# A helical minibinder against a NifU family scaffold protein

A phenylalanine projected from a helix of the target, a bacterial SUF system NifU family Fe-S cluster assembly protein. It shared the binding site with several basic side chains and two cysteine-bearing loops.

Target sequence: MSDINELYKRSIFDHNRNPRNFHAMENASHSCDGYNPLCGDKVHIYVRLDGSDTVEDVSFTGSGCAIFKASASFMTSAIKGMTQVQARETVSKFLDMVTGSSDPEPEDKSMGKLSIFQGVREFPSRVKCATLAWHALTCALDKSTDGEKASSATPDSEARKDVVSTE

Starting minibinder, 78 residues: NEEKERIKEIIIEKLFEIRDFLEEIFFDLYDEIKEEIKKNEKDKEKPKELNEELRILIHNFFYFEDLIHEIIEEVKNQ

Predicted starting complex, target first:
Amino acid sequence: MSDINELYKRSIFDHNRNPRNFHAMENASHSCDGYNPLCGDKVHIYVRLDGSDTVEDVSFTGSGCAIFKASASFMTSAIKGMTQVQARETVSKFLDMVTGSSDPEPEDKSMGKLSIFQGVREFPSRVKCATLAWHALTCALDKSTDGEKASSATPDSEARKDVVSTE
Amino acid sequence: NEEKERIKEIIIEKLFEIRDFLEEIFFDLYDEIKEEIKKNEKDKEKPKELNEELRILIHNFFYFEDLIHEIIEEVKNQ
């Protein structure tokens, strides 16, 4: 079988064995939960944005399949330190890569370590596992876009968790 | 019929717990094999055999996860 397939599996395994940024965040500025009922994946995404609209810290907790956990782990490592705009661009690129937007052009190095997930598109049932955390991140950042009212008027809306589903 | 659906939910929840538990066993086995490779680093052939065992272990990790998910789908369809 292909050596590339073996490298993919080793990376996924490593990030399940040692998930990065795998913890709750008490001082998160935004958060969102996600659920994929097909594999029972559950994720809690925590984000802290600084005054420059930069992802100062990001973390996750949850449980689920191997692809889900590794995808969340790689995501948190990739977007930490990015501006919100850069993070959203990375989400868009990742989703395009794993949903089978087949582009014959050579893989762009802009994805970096995330390119190991390119093979997921050959396994349609695993695409939902791979994308859950990224959708939950978008959900959290959308609250960040609305969070300007939290500094001015409406405290109750900040206490609510939002939930997304890949169903 | 409400009791039947509740039993299914419990079974499915337990199957997810089993998946998580088995994955921890695979992690422990991986660490043991890595340690054994270090203990045998002077040998020319033992590390090769142990690295093949790591490859098989990782392959089976994904295989068993898929198997558990197939069982869960079967339970959902009862």
């Amino acid at each position: 079988m292909s050596d590339i397939n073996e490298l993919y599996k080793r990376s996924i395994f490593d990030h399940n064995r040692n998930p990065r940024n795998f913890h709750a965040m008490e001082n998160a500025s935004h958060s969102c939960d996600g659920y994929n009922p097909l594999c029972g994946d559950k994720v809690h995404i925590y984000v802290r944005l600084d005054g420059s609209d930069t992802v100062e810290d990001v973390s996750f907790t949850g449980s689920g399949c191997a692809i889900f956990k590794a995808s969340a782990s790689f995501m948190t490592s990739a977007i930490k330190g990015m501006t919100q705009v850069q993070a959203r661009e990375t989400v868009s690129k990742f989703l395009d890569m794993v949903t089978g937007s087949s582009d014959p052009e050579p893989e762009d190095k802009s994805m970096g370590k995330l390119s190991i997930f390119q093979g997921v598109r050959e396994f349609p049932s695993r695409v939902k596992c791979a994308t859950l955390a990224w959708h939950a991140l978008t959900c959290a950042l959308d609250k960040s876009t609305d969070g300007e009212k939290a500094s001015s008027a409406t405290p109750d809306s900040e206490a609510r968790k939002d939930v997304v589903s890949t169903e | 019929n409400e009791e039947k659906e509740r039993i299914k939910e419990i079974i499915i929840e337990k199957l997810f717990e089993i998946r998580d538990f088995l994955e921890e066993i695979f992690f422990d086995l991986y660490d043991e094999i890595k340690e054994e490779i270090k203990k045998n680093e002077k040998d020319k052939e033992k590390p090769k055999e142990l690295n093949e065992e790591l490859r098989i272990l990782i392959h089976n990790f994904f295989y068993f996860e898929d198997l558990i998910h197939e069982i869960i789908e079967e339970v959902k369809n009862q």

All structures and outcomes below came from computational prediction, and nothing was measured in a laboratory.

At the start, binder Phe27, Tyr30, Ile58 and Phe61 surrounded that phenylalanine, target Phe13. Farther along the binder's two helices, Phe16, Arg19, Glu65 and His69 met the loops carrying target Cys39 and Cys65. Each variant introduced two substitutions into the running best.

## The aromatic patch and the loop edge

The first variant was F26S+E73V. Binder Phe26 had grazed target Phe13, and binder Glu73 had grazed target Leu38. The calculation strongly disfavored the pair, which was dropped. No reliable pose emerged, and such light contacts hardly explained the loss, although Phe26 may have supported neighboring aromatic rings.

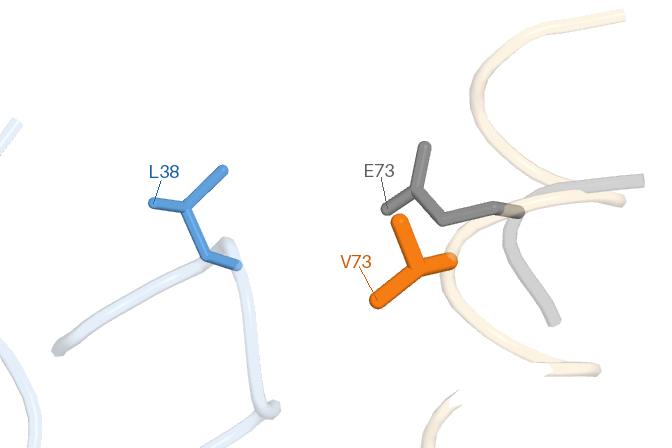
E73V overlaid on the earlier pose near target Leu38, with the old side chain gray, the new one orange and target residues blue. Each close-up shows one of several predicted models, with close polar atoms joined by dashes; a bond that most other predictions lack is treated as absent in the text.

In D20R+F27K, binder Asp20 had brushed target Ser63 and Gly64, while binder Phe27 had rested against target Phe13, Asn16 and Arg17. This variant ranked far worse and was discarded without a dependable pose. Replacing a ring with a positive charge beside Arg17 was plausibly costly, but neither substitution was tested alone.

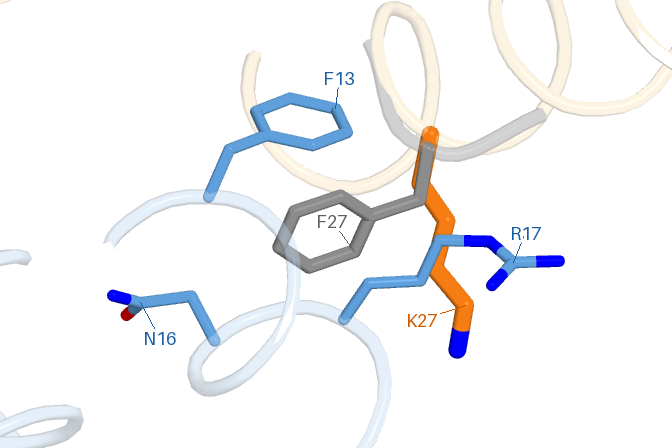
F27K overlaid on the earlier pose, with target Phe13, Asn16 and Arg17.

D20E+K76H altered the same aspartate along with binder Lys76, which had just reached target Pro37 and Leu38. It ranked better and became the running best. Glu20 made no lasting contact, whereas His76 settled against Leu38, perhaps because a ring covered leucine better than a flexible lysine did. Binder Arg19 and His69 gained packing against target Cys65 and Arg126, respectively. Meanwhile, binder Arg55 lost its salt bridge to target Glu6, and binder Glu65 left target Cys65.

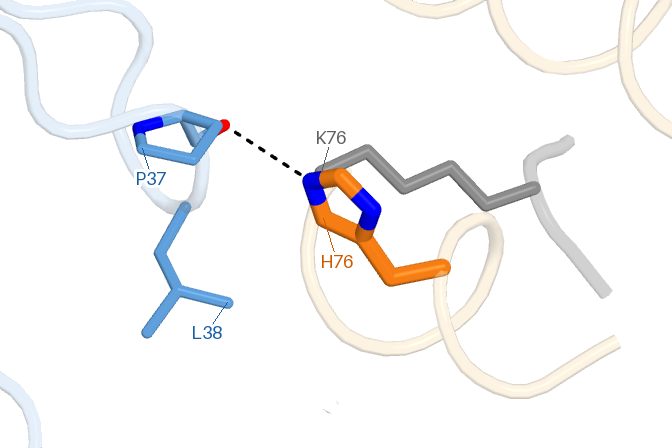
K76H beside target Pro37 and Leu38.

## The first helix and the rim of the patch

N1H+I12F replaced binder Asn1 and Ile12, neither of which had consistently touched the target. The ranking was essentially unchanged, and the pair was not kept. The new residues also stayed off the interface, which probably explained the indifference.

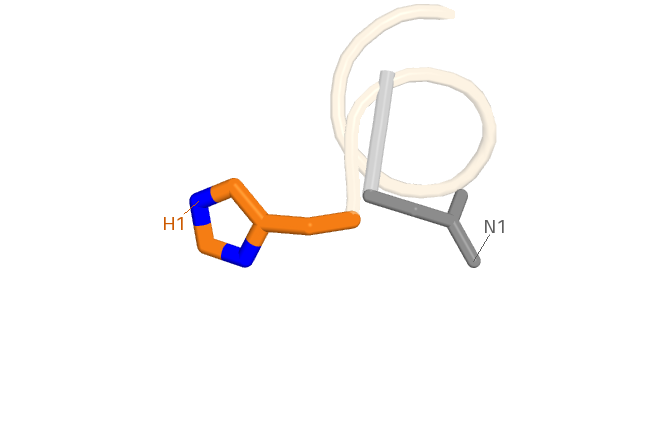
N1H, with no target residue near enough to show.

Y30N+H59W changed binder Tyr30, which had lain against target Phe13, and binder His59, which had skimmed target Lys9. Strongly disfavored by the calculation, it was set aside. The binder could not be placed with confidence. Asparagine may have covered Phe13 poorly, or tryptophan may have crowded Lys9.

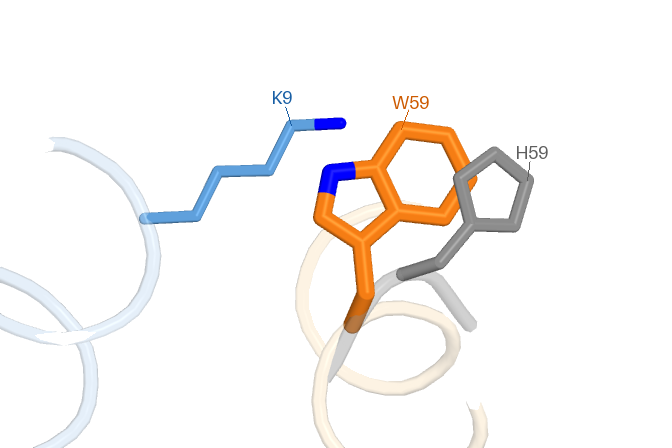
H59W overlaid on the earlier pose near target Lys9.

Y30I+E65D revisited Tyr30 and shortened binder Glu65, which had packed against target Ala66 and hydrogen-bonded to its backbone. The variant ranked worse and was dropped. Yet Ile30 still met target Phe13, while Asp65 kept the Ala66 contacts, reached target Cys65 and formed a salt bridge with target Arg126. Further contacts appeared along the target helix, so the contacts did not explain the decline.

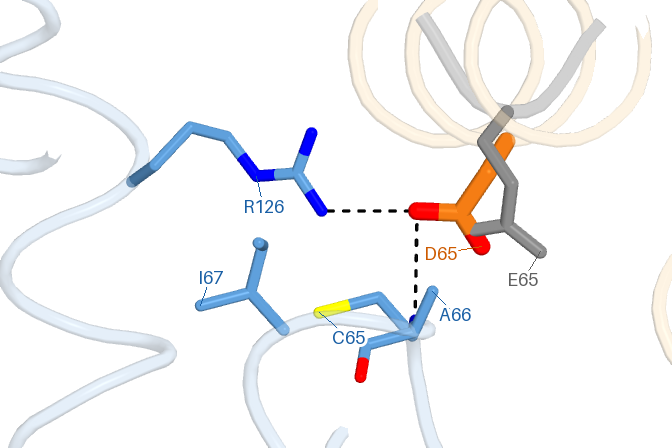
E65D among target Cys65, Ala66, Ile67 and Arg126.

E23A+R55A trimmed binder Glu23, which had grazed target Gly64 and Ala66, and binder Arg55, which had leaned on target Glu6. The calculation had no clear preference, so the running best stood. Ala23 made no stable contact, and Ala55 only brushed target Glu6 and Arg10. The long side chains seemed dispensable, though new interactions from binder Glu65 and Glu73 may have compensated.

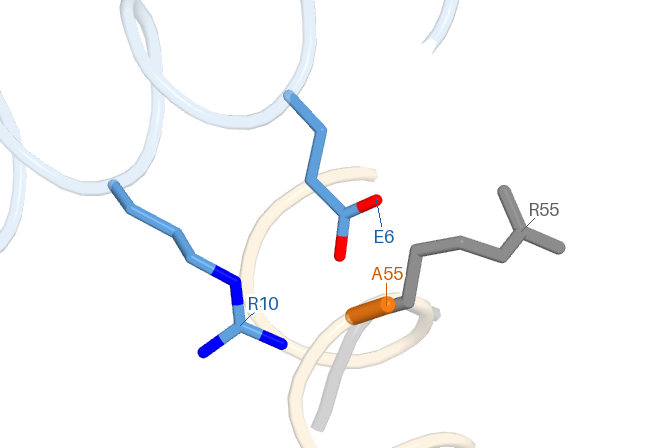
R55A near target Glu6 and Arg10.

## The Leu38 loop and the Phe13 helix of the target

F21E+I72L changed binder Phe21, which had no persistent target contact, and binder Ile72, which had lightly touched target Leu38. The calculation favored this variant, making it the running best. Glu21 remained off the interface, and Leu72 grazed target Leu38 and Cys39. The gains lay nearby: binder His69 packed against target Ser125, binder Glu73 hydrogen-bonded to that serine, and binder His76 hydrogen-bonded to the Leu38 backbone. Either substitution might have subtly reseated the second helix.

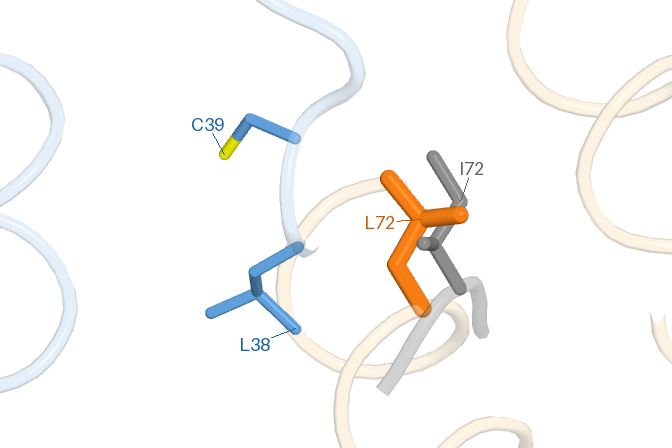
I72L beside target Leu38 and Cys39.

H59S+E73V replaced binder His59, still at the fringe of target Lys9, and binder Glu73, now contacting target Leu38 and Ser125. It ranked about level and was not adopted. Ser59 grazed Lys9, and Val73 kept the Leu38 packing without the hydrogen bond. This tolerance cast suspicion on F26S in the first variant, although the background had since changed.

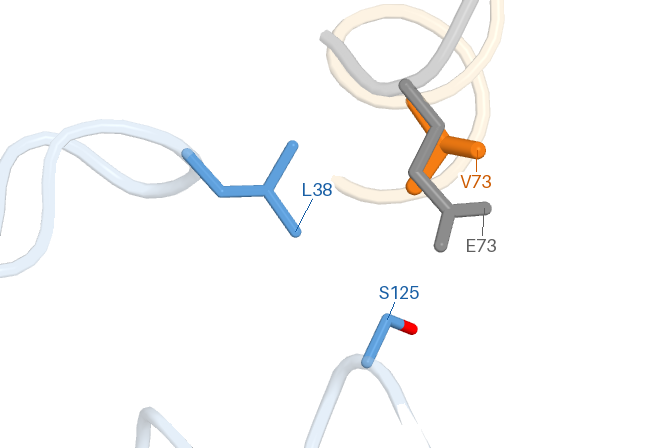
E73V with target Leu38 and Ser125.

F26S+F27I removed adjacent binder rings, Phe26 at the edge of target Phe13 and Phe27 against target Phe13, Asn16 and Arg17. The pair ranked far worse and was rejected. No trustworthy pose remained. Every variant lacking either ring had fared badly, suggesting that they helped organize this patch.

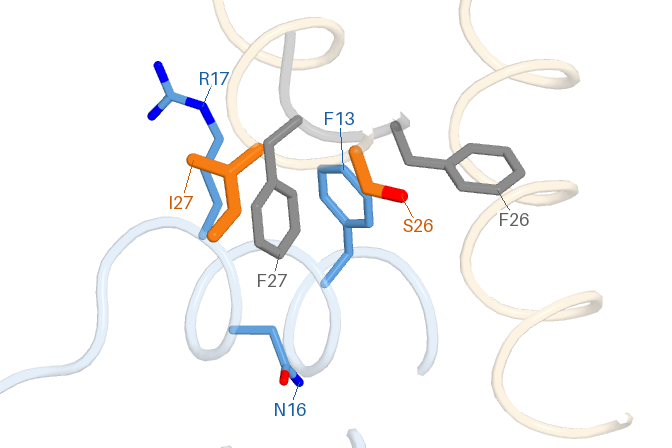
F27I and F26S overlaid on the earlier pose, with target Phe13, Asn16 and Arg17.

## The Cys65 loop and the target's basic side chains

In R19K+F62L, binder Arg19 had hydrogen-bonded to the target Cys39 backbone and lain across target Gly64 and Cys65. Binder Phe62 had covered target Lys9 and Ile12. The variant was heavily disfavored and not retained. Leu62 kept both partners, but Lys19 made only a hydrogen bond to the Gly64 backbone. Arginine's broad guanidinium group probably bridged the loops better, though the smaller leucine could also have contributed.

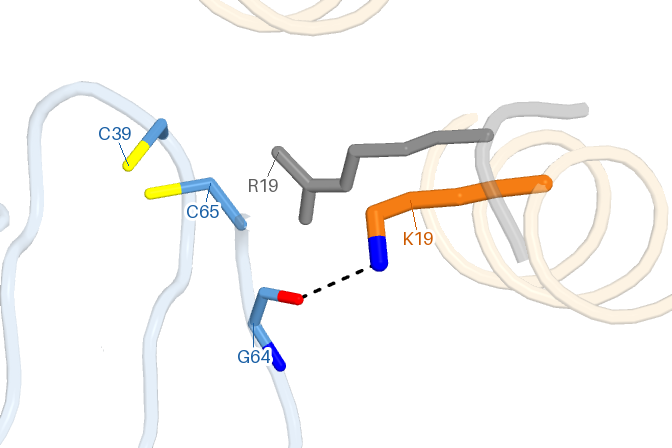
R19K with target Cys39, Gly64 and Cys65.

I18M+H59S altered binder Ile18, away from the interface, and binder His59, beside target Lys9. The ranking scarcely moved, and the running best remained. Met18 found no steady partner, Ser59 again grazed Lys9, and binder Glu23 gained a salt bridge to target Lys69. Position 59 apparently did not need histidine.

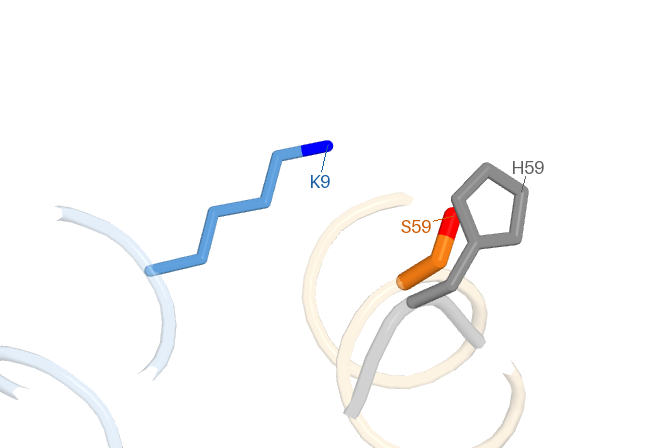
H59S near target Lys9.

E65R+D66N replaced two binder acids: Glu65, bonded to the target Ala66 backbone, and Asp66, paired with target Arg126. It ranked far worse and was discarded. The prediction gave no reliable pose. Removing both carboxylates and adding a positive charge near Arg126 probably spoiled the electrostatic match.

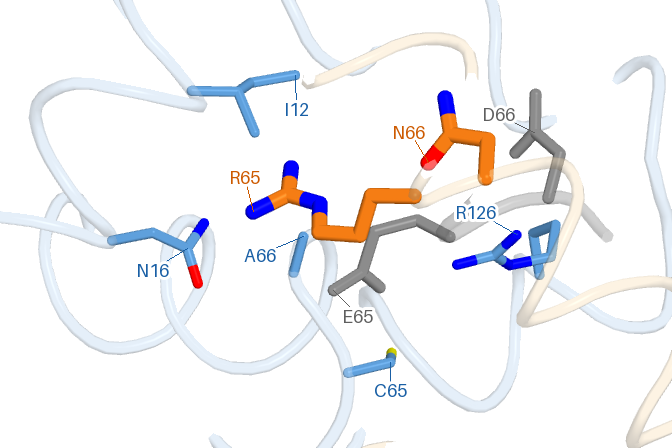
E65R and D66N overlaid on the earlier pose, with target Ile12, Asn16, Cys65, Ala66 and Arg126.

## Around target Cys39 and Phe13

F16W+H76Y enlarged binder Phe16, which had covered target Cys39 and Gly40, and binder His76, which had hydrogen-bonded to the target Pro37 and Leu38 backbone. Neither favored nor disfavored, the pair was not carried forward. Trp16 kept the packing and added hydrogen bonds to the Leu38 and Cys39 backbone, while Tyr76 packed against Pro37 and Leu38 without such bonds. Gains and losses may have canceled.

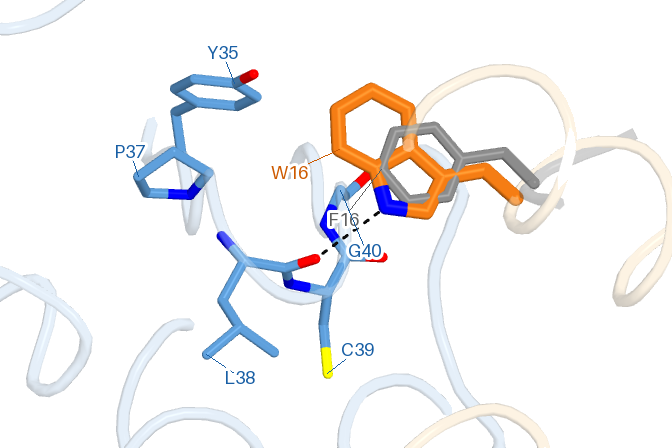
F16W with target Tyr35, Pro37, Leu38, Cys39 and Gly40.

In I58F+L72R, binder Ile58 had nestled among target Lys9, Arg10 and Phe13, and binder Leu72 had brushed target Leu38 and Cys39. The calculation strongly disfavored the variant, and it was dropped. The pose shifted, with Phe58 losing Lys9 and Arg72 engaging the Cys39 backbone and target Asp41. Binder Arg19 traded its Cys39 hydrogen bond for one to target Gly64, and binder His69 lost its bond to target Ser125. Either larger side chain could have displaced the binder.

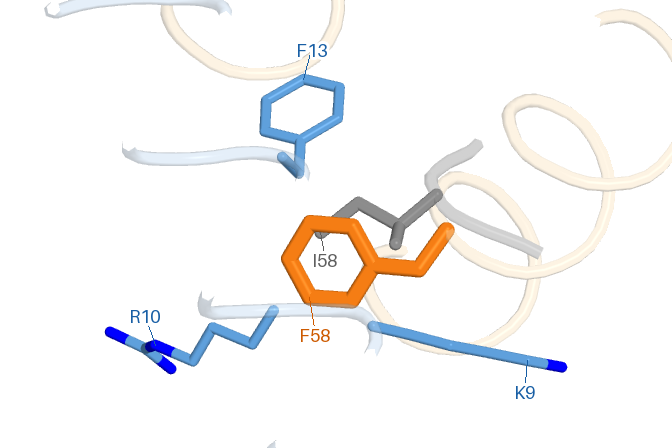
I58F among target Lys9, Arg10 and Phe13.

F16I+Y30E replaced binder Phe16, over target Cys39 and Gly40, and binder Tyr30, against target Phe13 and Arg17. It ranked about the same and was not kept. Ile16 only skimmed the loop, while Glu30 still met Phe13 and formed a salt bridge with Arg17. New polar contacts, including a hydrogen bond from binder Glu23 to target Asn16, may have offset the reduced packing.

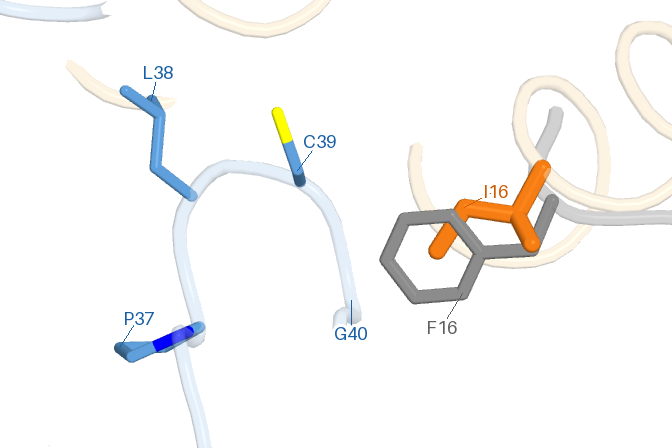
F16I with target Pro37, Leu38, Cys39 and Gly40.

## The whole interface

The best design overall carried D20E+F21E+I72L+K76H. It ranked better than the start, and its interface was predicted with confidence.

Final sequence: NEEKERIKEIIIEKLFEIREELEEIFFDLYDEIKEEIKKNEKDKEKPKELNEELRILIHNFFYFEDLIHEILEEVHNQ

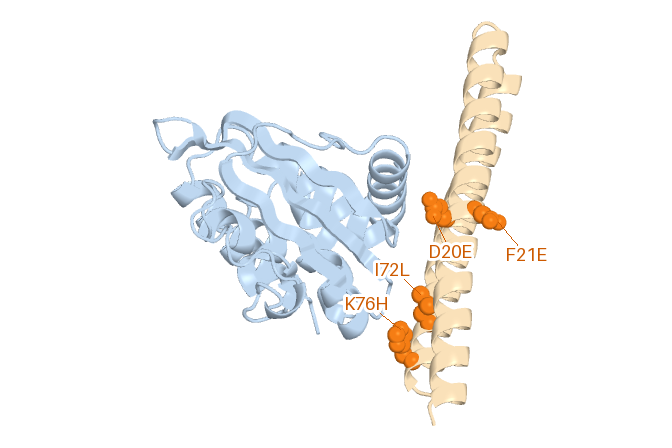
The final complex, with the target pale blue, the binder pale orange and side chains differing from the start as orange spheres.

The predictions favored a hydrophobic cluster around target Phe13, built from binder Phe27, Ile58 and Phe61, with Phe26 and Phe62 alongside. They also favored binder Arg19 spanning the cysteine loops and acids at binder positions 65 and 66, facing target Ala66 and Arg126. Binder Leu72 and His76, near target Leu38, each arrived in an improved variant, although paired substitutions left individual credit uncertain.

Binder positions 16, 23, 55, 59 and 73 tolerated some change, and position 30 accepted glutamate in one pairing. The calculation disfavored variants that removed the rings at 26 or 27, shortened Glu65, stripped the acidic pair, replaced Arg19 and Phe62 together, or enlarged positions 58 and 72 together. Extra contacts alone did not ensure better predicted binding.